The starting design was a 118-residue nanobody set against a single-stranded DNA-binding protein from Rhodocyclales. Nothing was measured in the lab: structures and outcomes alike were computed.

Target sequence: MSAVQPIPSQSPQTTIKPGQVLVVGRCVSAKRQGQLYVHLIVMPAPDPYSSPATVEVLAKTRQADSEQDVRLLCRLGGYRRSYKSVDRETGEVRNVQTADNKLFLLED

Starting nanobody: EVQLVESGGGLVQPGGSLRLSCTASGMISSKPEMGWYRQAPGNQRELAATIAYIGLTTYADSVKGRFTISRDKNTVYLQMNSLKPEDTAVYYCHLNQNWVRLSGPQYWGQGTQVTVSS

Co-folded model of the target and the binder:
């Protein structure tokens, strides 16, 4: 019989609702694209054996300049896409469905 | 310039409850964060709870489940339940004018004493 003790967390705990993503990182760029600003944010790696993630955050206004650290609470949104794919050897046509995921800054 | 006015501290027995409040006045930005930090004698000031302008809350592990932070306009409240002697400290209201940029002008209240003792 073995007993496994959980290791307590030392970090503050933050309440995030379903469908929300808290993006904490450094802004690489922020460029206007249509009616929105697209922010490229490099997030720290979660551990020494992982690569940092880079994400795009869409907002109505510019949230940061290059090299600024930011916290951005986002909603995971987007839409479903479909397209036709044709097998080159058989000519079979397939309807392929995919998701176009977006991170939108939550506005107050 | 921002002023923070705190109230609600006092002496309470273990297991008891207190509710702290802090009202901010002056020129407050559109994206502030408010919250409570505490400092026991001989220790560094530590975060207890914060709430960002968009409603996102953060709690220290030592108080999660027992403390609840809330905000009504420029007033923040800290409901402290199931109080323990370890919660004895001076509690400081804090305001950060720019939650998004991780920096910005910061303001502190004068502090209110919370004492949990038999």
């Amino acid at each position: 019989m073995s007993a496994v003790q959980p290791i307590p967390s030392q970090s503050p705990q933050t309440t995030i609702k379903p469908g929300q993503v808290l993006v904490v990182g450094r802004c690489v760029s922020a460029k206007r694209q249509g009616q929105l600003y697209v922010h490229l944010i490099v997030m720290p790696a979660p551990d020494p054996y992982s690569s940092p993630a880079t994400v795009e955050v869409l907002a109505k206004t510019r949230q940061a300049d290059s090299e600024q650290d930011v916290r951005l609470l986002c909603r995971l949104g987007g839409y479903r896409r479909s397209y036709k794919s044709v097998d080159r050897e058989t000519g079979e046509v397939r309807n392929v469905q995919t998701a176009d995921n977006k991170l939108f800054l939550l506005e107050d | 310039e921002v002023q923070l006015v705190e109230s609600g501290g006092g002496l309470v027995q273990p297991g008891g409850s207190l509710r702290l409040s802090c009202t901010a006045s002056g020129m407050i930005s559109s994206k502030p964060e408010m919250g409570w930090y505490r400092q026991a004698p001989g220790n560094q000031r530590e975060l207890a709870a914060t709430i960002a302008y968009i409603g996102l809350t953060t709690y220290a592990d030592s108080v999660k489940g027992r403390f609840t932070i809330s905000r009504d306009k420029n007033t923040v409240y800290l409901q402290m339940n199931s109080l323990k002697p370890e919660d004895t400290a001076v509690y400081y209201c804090h305001l950060n004018q720019n939650w998004v940029r991780l920096s910005g002008p910061q303001y502190w209240g004068q502090g209110t004493q919370v004492t949990v003792s038999s």

Residues are numbered sequentially along each chain, without an antibody numbering scheme. The nanobody's CDR2 lay along the target's Q13 to T15 loop, making main-chain hydrogen bonds through T57 and Y59, while its I54 and L56 met hydrophobic side chains nearby. CDR3 residues 99 to 102 ran beside the target strand spanning Q68 to L73. In CDR1, K31 hydrogen-bonded to target Q63, and framework residues D61 and K64 both reached target Q13. This design was the first lead.

## Variant 1: T57->I + W99->F

In CDR2, T57 shared a main-chain hydrogen bond with target T15. In CDR3, W99 lay against target L22 and R71 and hydrogen-bonded to R71 through its backbone. The pair of edits improved predicted binding, and this variant became the current lead.

I57 kept the main-chain bond and added a second hydrogen bond and packing with T15. F99 retained R71 but gave up L22. Elsewhere, nanobody E33 gained a salt bridge to R71, and V100 reached target V70. The smaller ring may have let CDR3 settle closer, but neither edit can be credited alone.

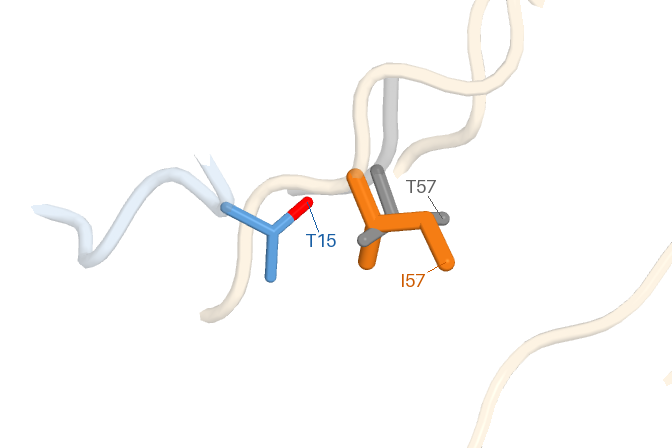
T57->I beside target T15, with the old side chain in gray, the new one in orange and target residues in blue. In every panel, a dashed line is a polar contact in that particular model; the description keeps to bonds found in a majority of the models.

## Variant 2: V100->A

V100 rested against target V70 and L72 and paired with the main chain of R71. With alanine in place, the target was predicted to be engaged less well than by the current lead.

A100 kept only the main-chain bond, and nanobody K31 lost its bond to target Q63. A methyl group was probably too short to fill this space.

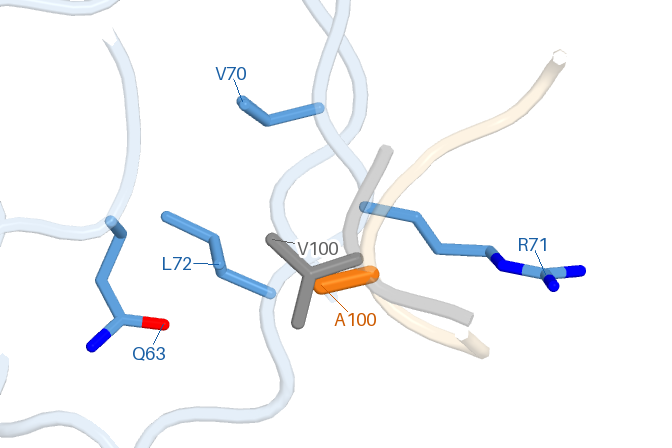
V100->A with target Q63, V70, R71 and L72.

## Variant 3: I54->Y

I54 in CDR2 nestled against target L73, L106 and E107. Introducing tyrosine severely impaired predicted binding.

No reliable pose emerged, so there were no new contacts to read. A plausible inference is that the patch formed by the two leucines suited a compact aliphatic group and could not take a long ring with a polar tip.

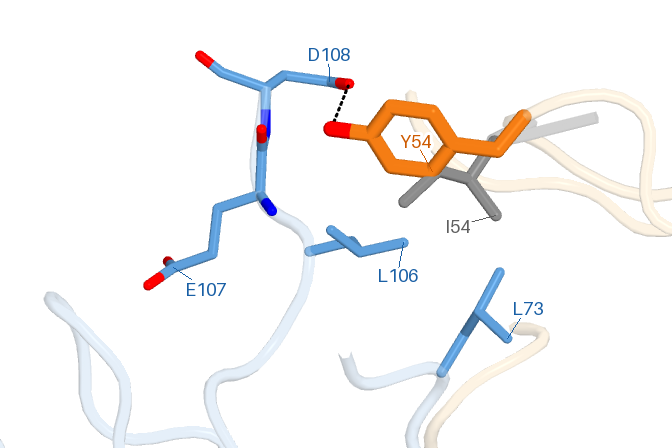
I54->Y with target L73, L106, E107 and D108.

## Variant 4: L102->I

L102 in CDR3 leaned on target D69 and R71. Predicted affinity stayed about level with the current lead, which was retained.

I102 touched the same two residues. Moving the side chain's branch point seemed to matter little against these charged, probably exposed neighbours.

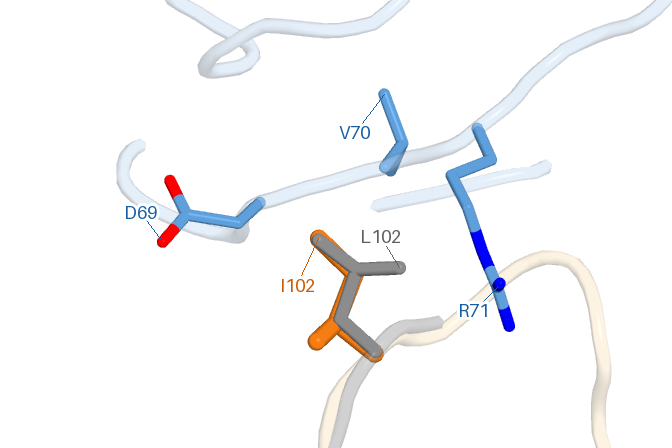
L102->I with target D69, V70 and R71.

## Variant 5: I57->F + V100->A

I57 held target T15 by hydrogen bonds and packing, while V100 contacted target V70, R71 and L72. Relative to the current lead, these edits made the modelled interaction far weaker.

The complex could not be placed with confidence. V100->A had done less harm alone, which suggests that a bulky ring at 57 added to the damage.

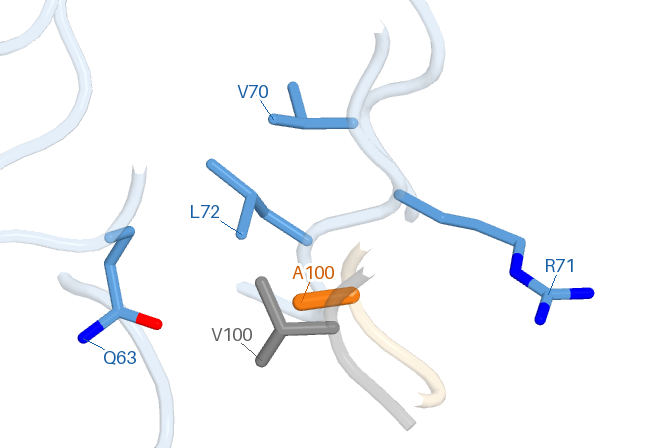
V100->A with target Q63, V70, R71 and L72.

## Variant 6: I54->E + R101->Y

I54 sat against target L73, L106 and E107. R101 in CDR3 hydrogen-bonded to target Q68 and the backbone of Q63. Together the edits hurt predicted binding badly.

No dependable pose remained. Glutamate would bring a negative charge to two leucines and the acidic E107, a likely mismatch, although the tyrosine's share of the loss could not be separated.

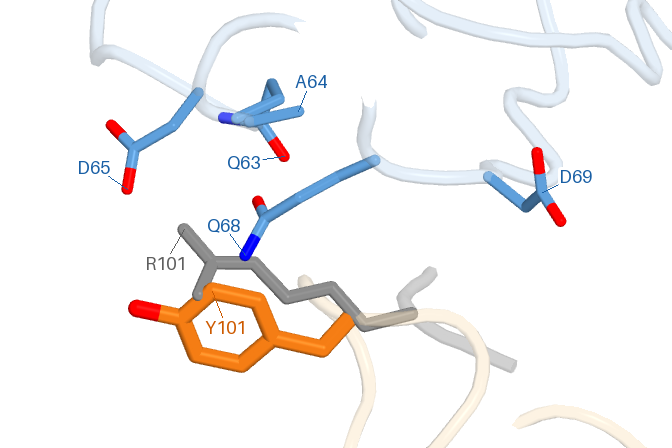
R101->Y, overlaid on the current lead's pose, with target Q63, A64, D65, Q68 and D69.

## Variant 7: Y53->R + L102->P

Y53 in CDR2 had no consistent target contact in the current lead, and L102 touched target D69 and R71. With both edits in place, the modelled target was engaged far less well.

The model found no convincing arrangement. Proline restricts the backbone and removes its amide hydrogen, which may have distorted CDR3, but the new charge at 53 could also have been responsible.

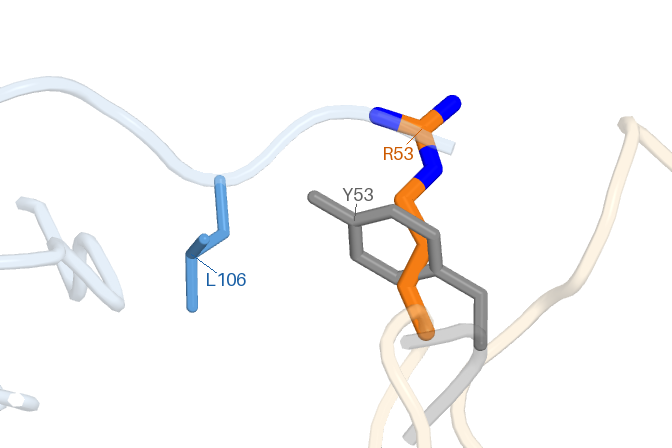
Y53->R, overlaid on the current lead's pose, with target L106.

## Variant 8: T58->I + F99->H

T58 in CDR2 touched target P12 and hydrogen-bonded to T14. F99 lay against target R71 and bonded to it through the backbone. The two edits sharply impaired predicted binding.

The pose became uncertain. Isoleucine removed a hydroxyl able to bond with T14, and histidine put a smaller, more polar ring beside R71. Either could have been costly.

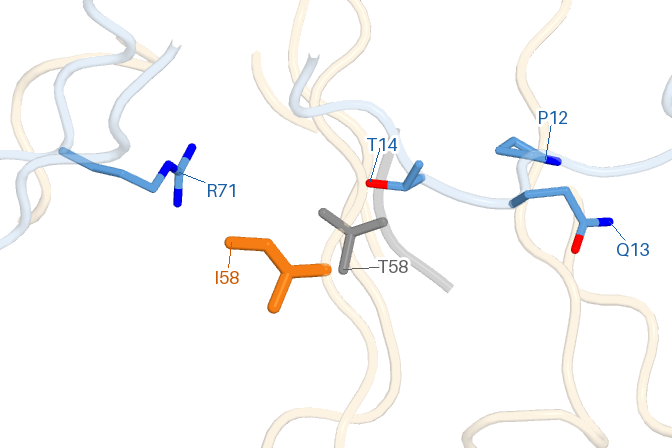
T58->I with target P12, Q13, T14 and R71.

## Variant 9: Y53->F + L102->I

Y53 lacked a steady partner on the target, while L102 met target D69 and R71. Predicted affinity fell below that of the current lead.

F53 only grazed target D108, and I102 kept R71 but lost D69. Because L102->I alone had been neutral, suspicion falls on the missing tyrosine hydroxyl or on the combination. The contacts did not show why that hydroxyl would matter.

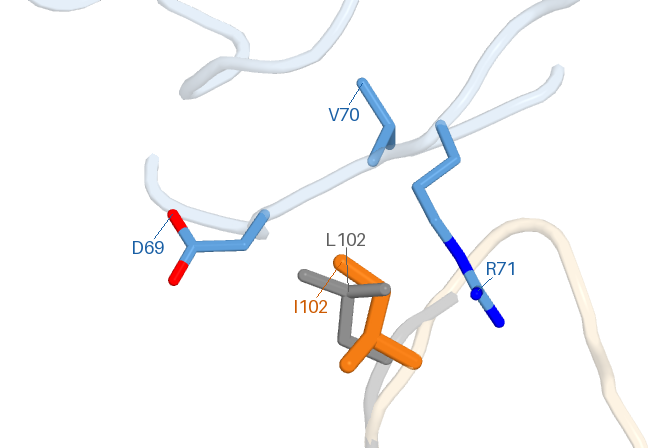
L102->I with target D69, V70 and R71.

## Variant 10: I57->N

I57 was tied to target T15 by two backbone hydrogen bonds as well as packing. Asparagine made the predicted interaction weaker than the current lead's.

N57 lost T15 and merely brushed target Q13 and T14. Isoleucine and the original threonine both branch at the beta carbon, which favors an extended backbone, so that shape may have supported the main-chain pairing.

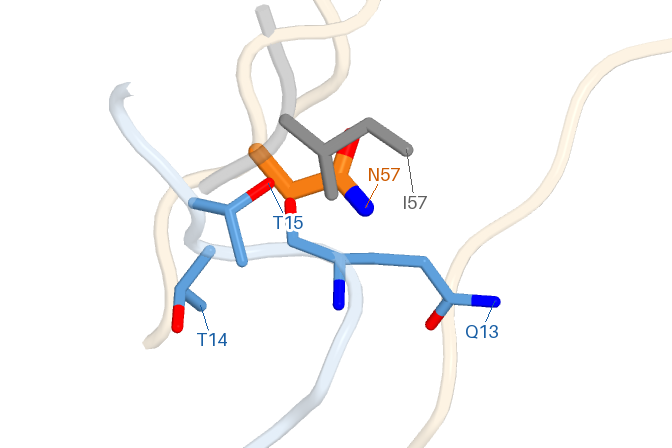
I57->N with target Q13, T14 and T15.

## Variant 11: N96->M + F99->Q

N96 in CDR3 made only glancing contact with target R71, whereas F99 lay against it and added a backbone bond. This pair greatly hurt predicted binding.

No trustworthy pose was obtained. Glutamine lacks the flat aromatic face that can sit against an arginine, a possible cause, though the methionine may have contributed.

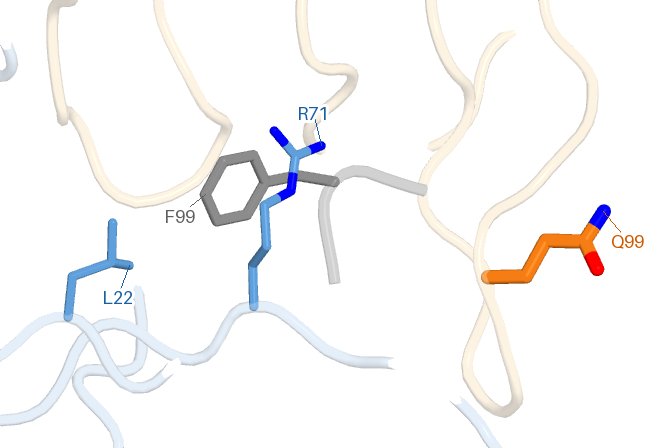
F99->Q, overlaid on the current lead's pose, with target L22 and R71.

## Variant 12: L102->A

L102 rested on target D69 and R71. With alanine there, the target was predicted to be engaged about as well as before, and the current lead stood.

A102 hardly reached R71, and nanobody R101 lost its bond to the backbone of target Q63. Neither the leucine's packing nor that bond therefore seemed to contribute much.

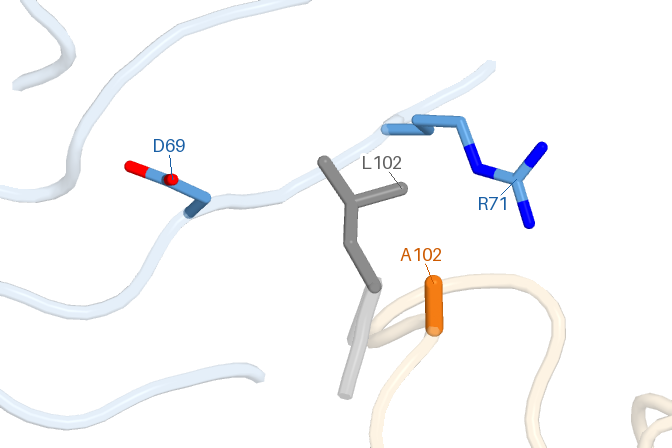
L102->A with target D69 and R71.

## Variant 13: Y59->W + V100->F

Y59 paired with the main chain of target Q13, and V100 contacted target V70, R71 and L72. Introducing the two larger side chains impaired predicted binding.

Both main-chain bonds survived. W59 spread over target Q13 to T15, and F100 met target Q63, L72 and L105. The pose shifted, bringing nanobody Y37, L56 and W108 against target P6, T15 and M1 respectively, while nanobody K31 lost Q63. The added bulk probably displaced the binder, so more contact did not mean a better fit.

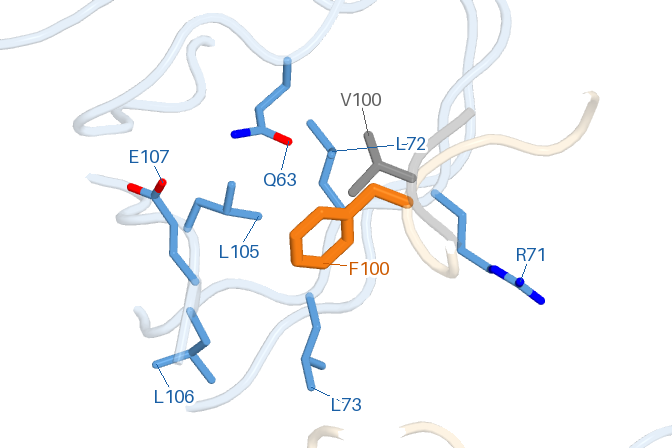
V100->F with target Q63, R71, L72, L73 and L105 to E107.

## Variant 14: N96->S + F99->I

N96 skimmed target R71, and F99 engaged it through both ring and backbone. Predicted affinity dropped far below the current lead's.

The binding mode was unresolved. Isoleucine is hydrophobic but not aromatic, so this result, like those with histidine and glutamine, hinted that position 99 needed a sizeable ring. Each of those variants carried a second edit, however.

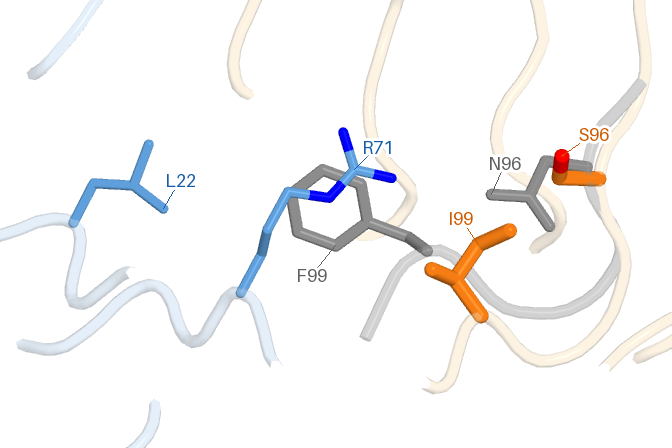
N96->S + F99->I, overlaid on the current lead's pose, with target L22 and R71.

## Variant 15: H94->M + V100->N

H94, at the base of CDR3, had no regular target contact. V100 touched target V70 and L72 and paired with the R71 main chain. These edits made the modelled interaction stronger, and the variant became the current lead.

N100 kept R71 and L72, let go of V70 and added a hydrogen bond to target Q63. Nanobody L102 also reached target V24. Asparagine plausibly supplied enough bulk along with a polar partner for Q63. M94 still made no steady contact, but an indirect effect cannot be excluded.

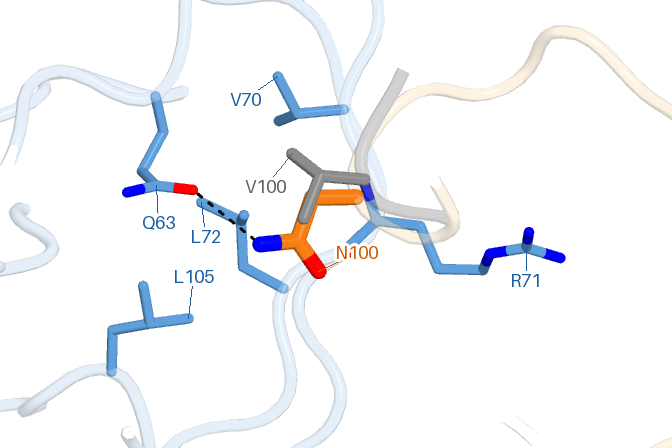
V100->N with target Q63, V70, R71, L72 and L105.

## Variant 16: R101->L

R101 hydrogen-bonded to target Q68 and the backbone of Q63. Leucine helped predicted binding, and the edit was carried forward into the current lead.

L101 gave up both bonds and settled against target A64 and Q68, while nanobody L102 lost its contact with V24. Exposed hydrogen bonds compete with water, so a shorter, less flexible nonpolar group covering A64 may have been worth more.

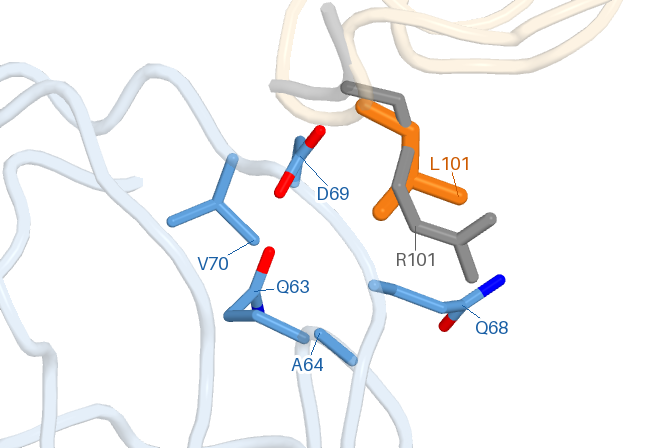
R101->L with target Q63, A64, Q68, D69 and V70.

## Variant 17: L56->V + L102->Y

L56 in CDR2 fitted among target T14, T15, I16 and L22. L102 now paired with the main chain of target D69 and lay along D69 to R71. With these edits in place, predicted engagement was far poorer than for the current lead.

No credible pose was found. Valine may have been too short to reach I16 and L22. Position 102 had tolerated isoleucine and alanine, but a large ring could have crowded it.

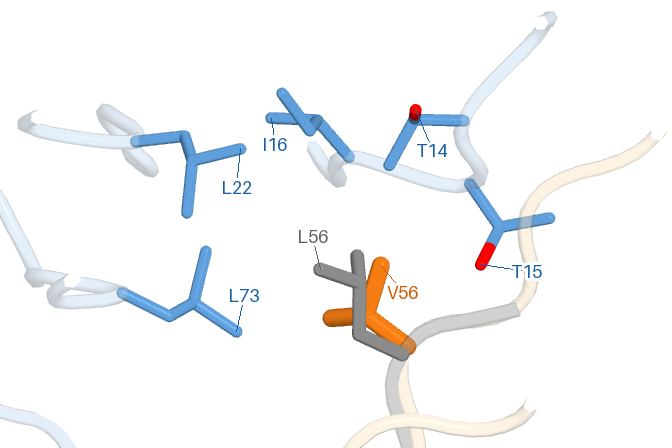
L56->V, overlaid on the current lead's pose, with target T14, T15, I16, L22 and L73.

## Variant 18: I57->T + N100->A

I57 gripped target T15, and N100 contacted target Q63, R71 and L72. Introducing the pair heavily impaired predicted binding.

The model gave no firm placement. Alanine could not bond to Q63 through its side chain, and restoring threonine probably reduced packing at T15, so both CDR2 and CDR3 may have loosened at once.

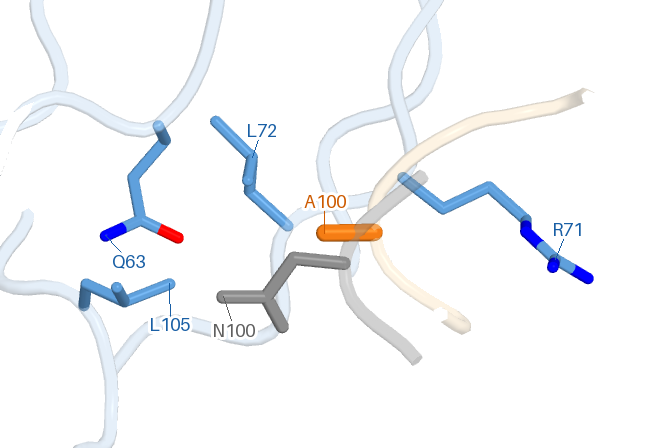
N100->A with target Q63, R71, L72 and L105.

## What the target wants

The best design was variant 16, carrying T57->I + H94->M + W99->F + V100->N + R101->L. It was predicted to bind far better than the start, with moderate confidence in the modelled interface.

Final nanobody: EVQLVESGGGLVQPGGSLRLSCTASGMISSKPEMGWYRQAPGNQRELAATIAYIGLITYADSVKGRFTISRDKNTVYLQMNSLKPEDTAVYYCMLNQNFNLLSGPQYWGQGTQVTVSS

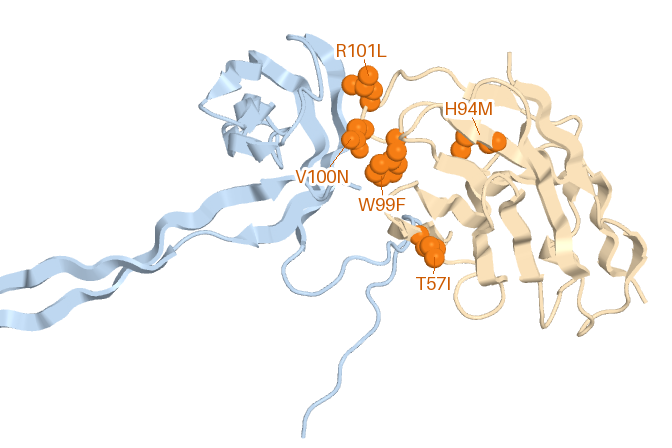
The whole final complex, with the target in pale blue, the nanobody in pale orange and the side chains that differ from the start as orange spheres.

The predictions favored two stretches of main-chain pairing: nanobody positions 57 and 59 with target T15 and Q13, and positions 100 and 102 with target R71 and D69. In CDR2, they favored isoleucine at 54 against target L73 and L106, and at 57 against T15. Less directly, they supported keeping Y53, T58, Y59 and the L56 that reached target I16 and L22.

In CDR3, the preferred set was phenylalanine at 99 against target R71, asparagine at 100 between target Q63 and L72, and leucine at 101 over target A64 and Q68. Nanobody E33 supplied a countercharge for R71. The choices at 99 and 100 came with partner edits, making them less certain than the one at 101. Position 102 accepted leucine, isoleucine or alanine.

The predictions argued most clearly against tyrosine at 54, asparagine at 57 and alanine at 100. Paired edits also cast doubt on acid at 54, large rings at 57 or 100, smaller or non-aromatic residues at 99, and proline or tyrosine at 102. Overall, they favored side chains that fill the available space without disturbing the main-chain pairing.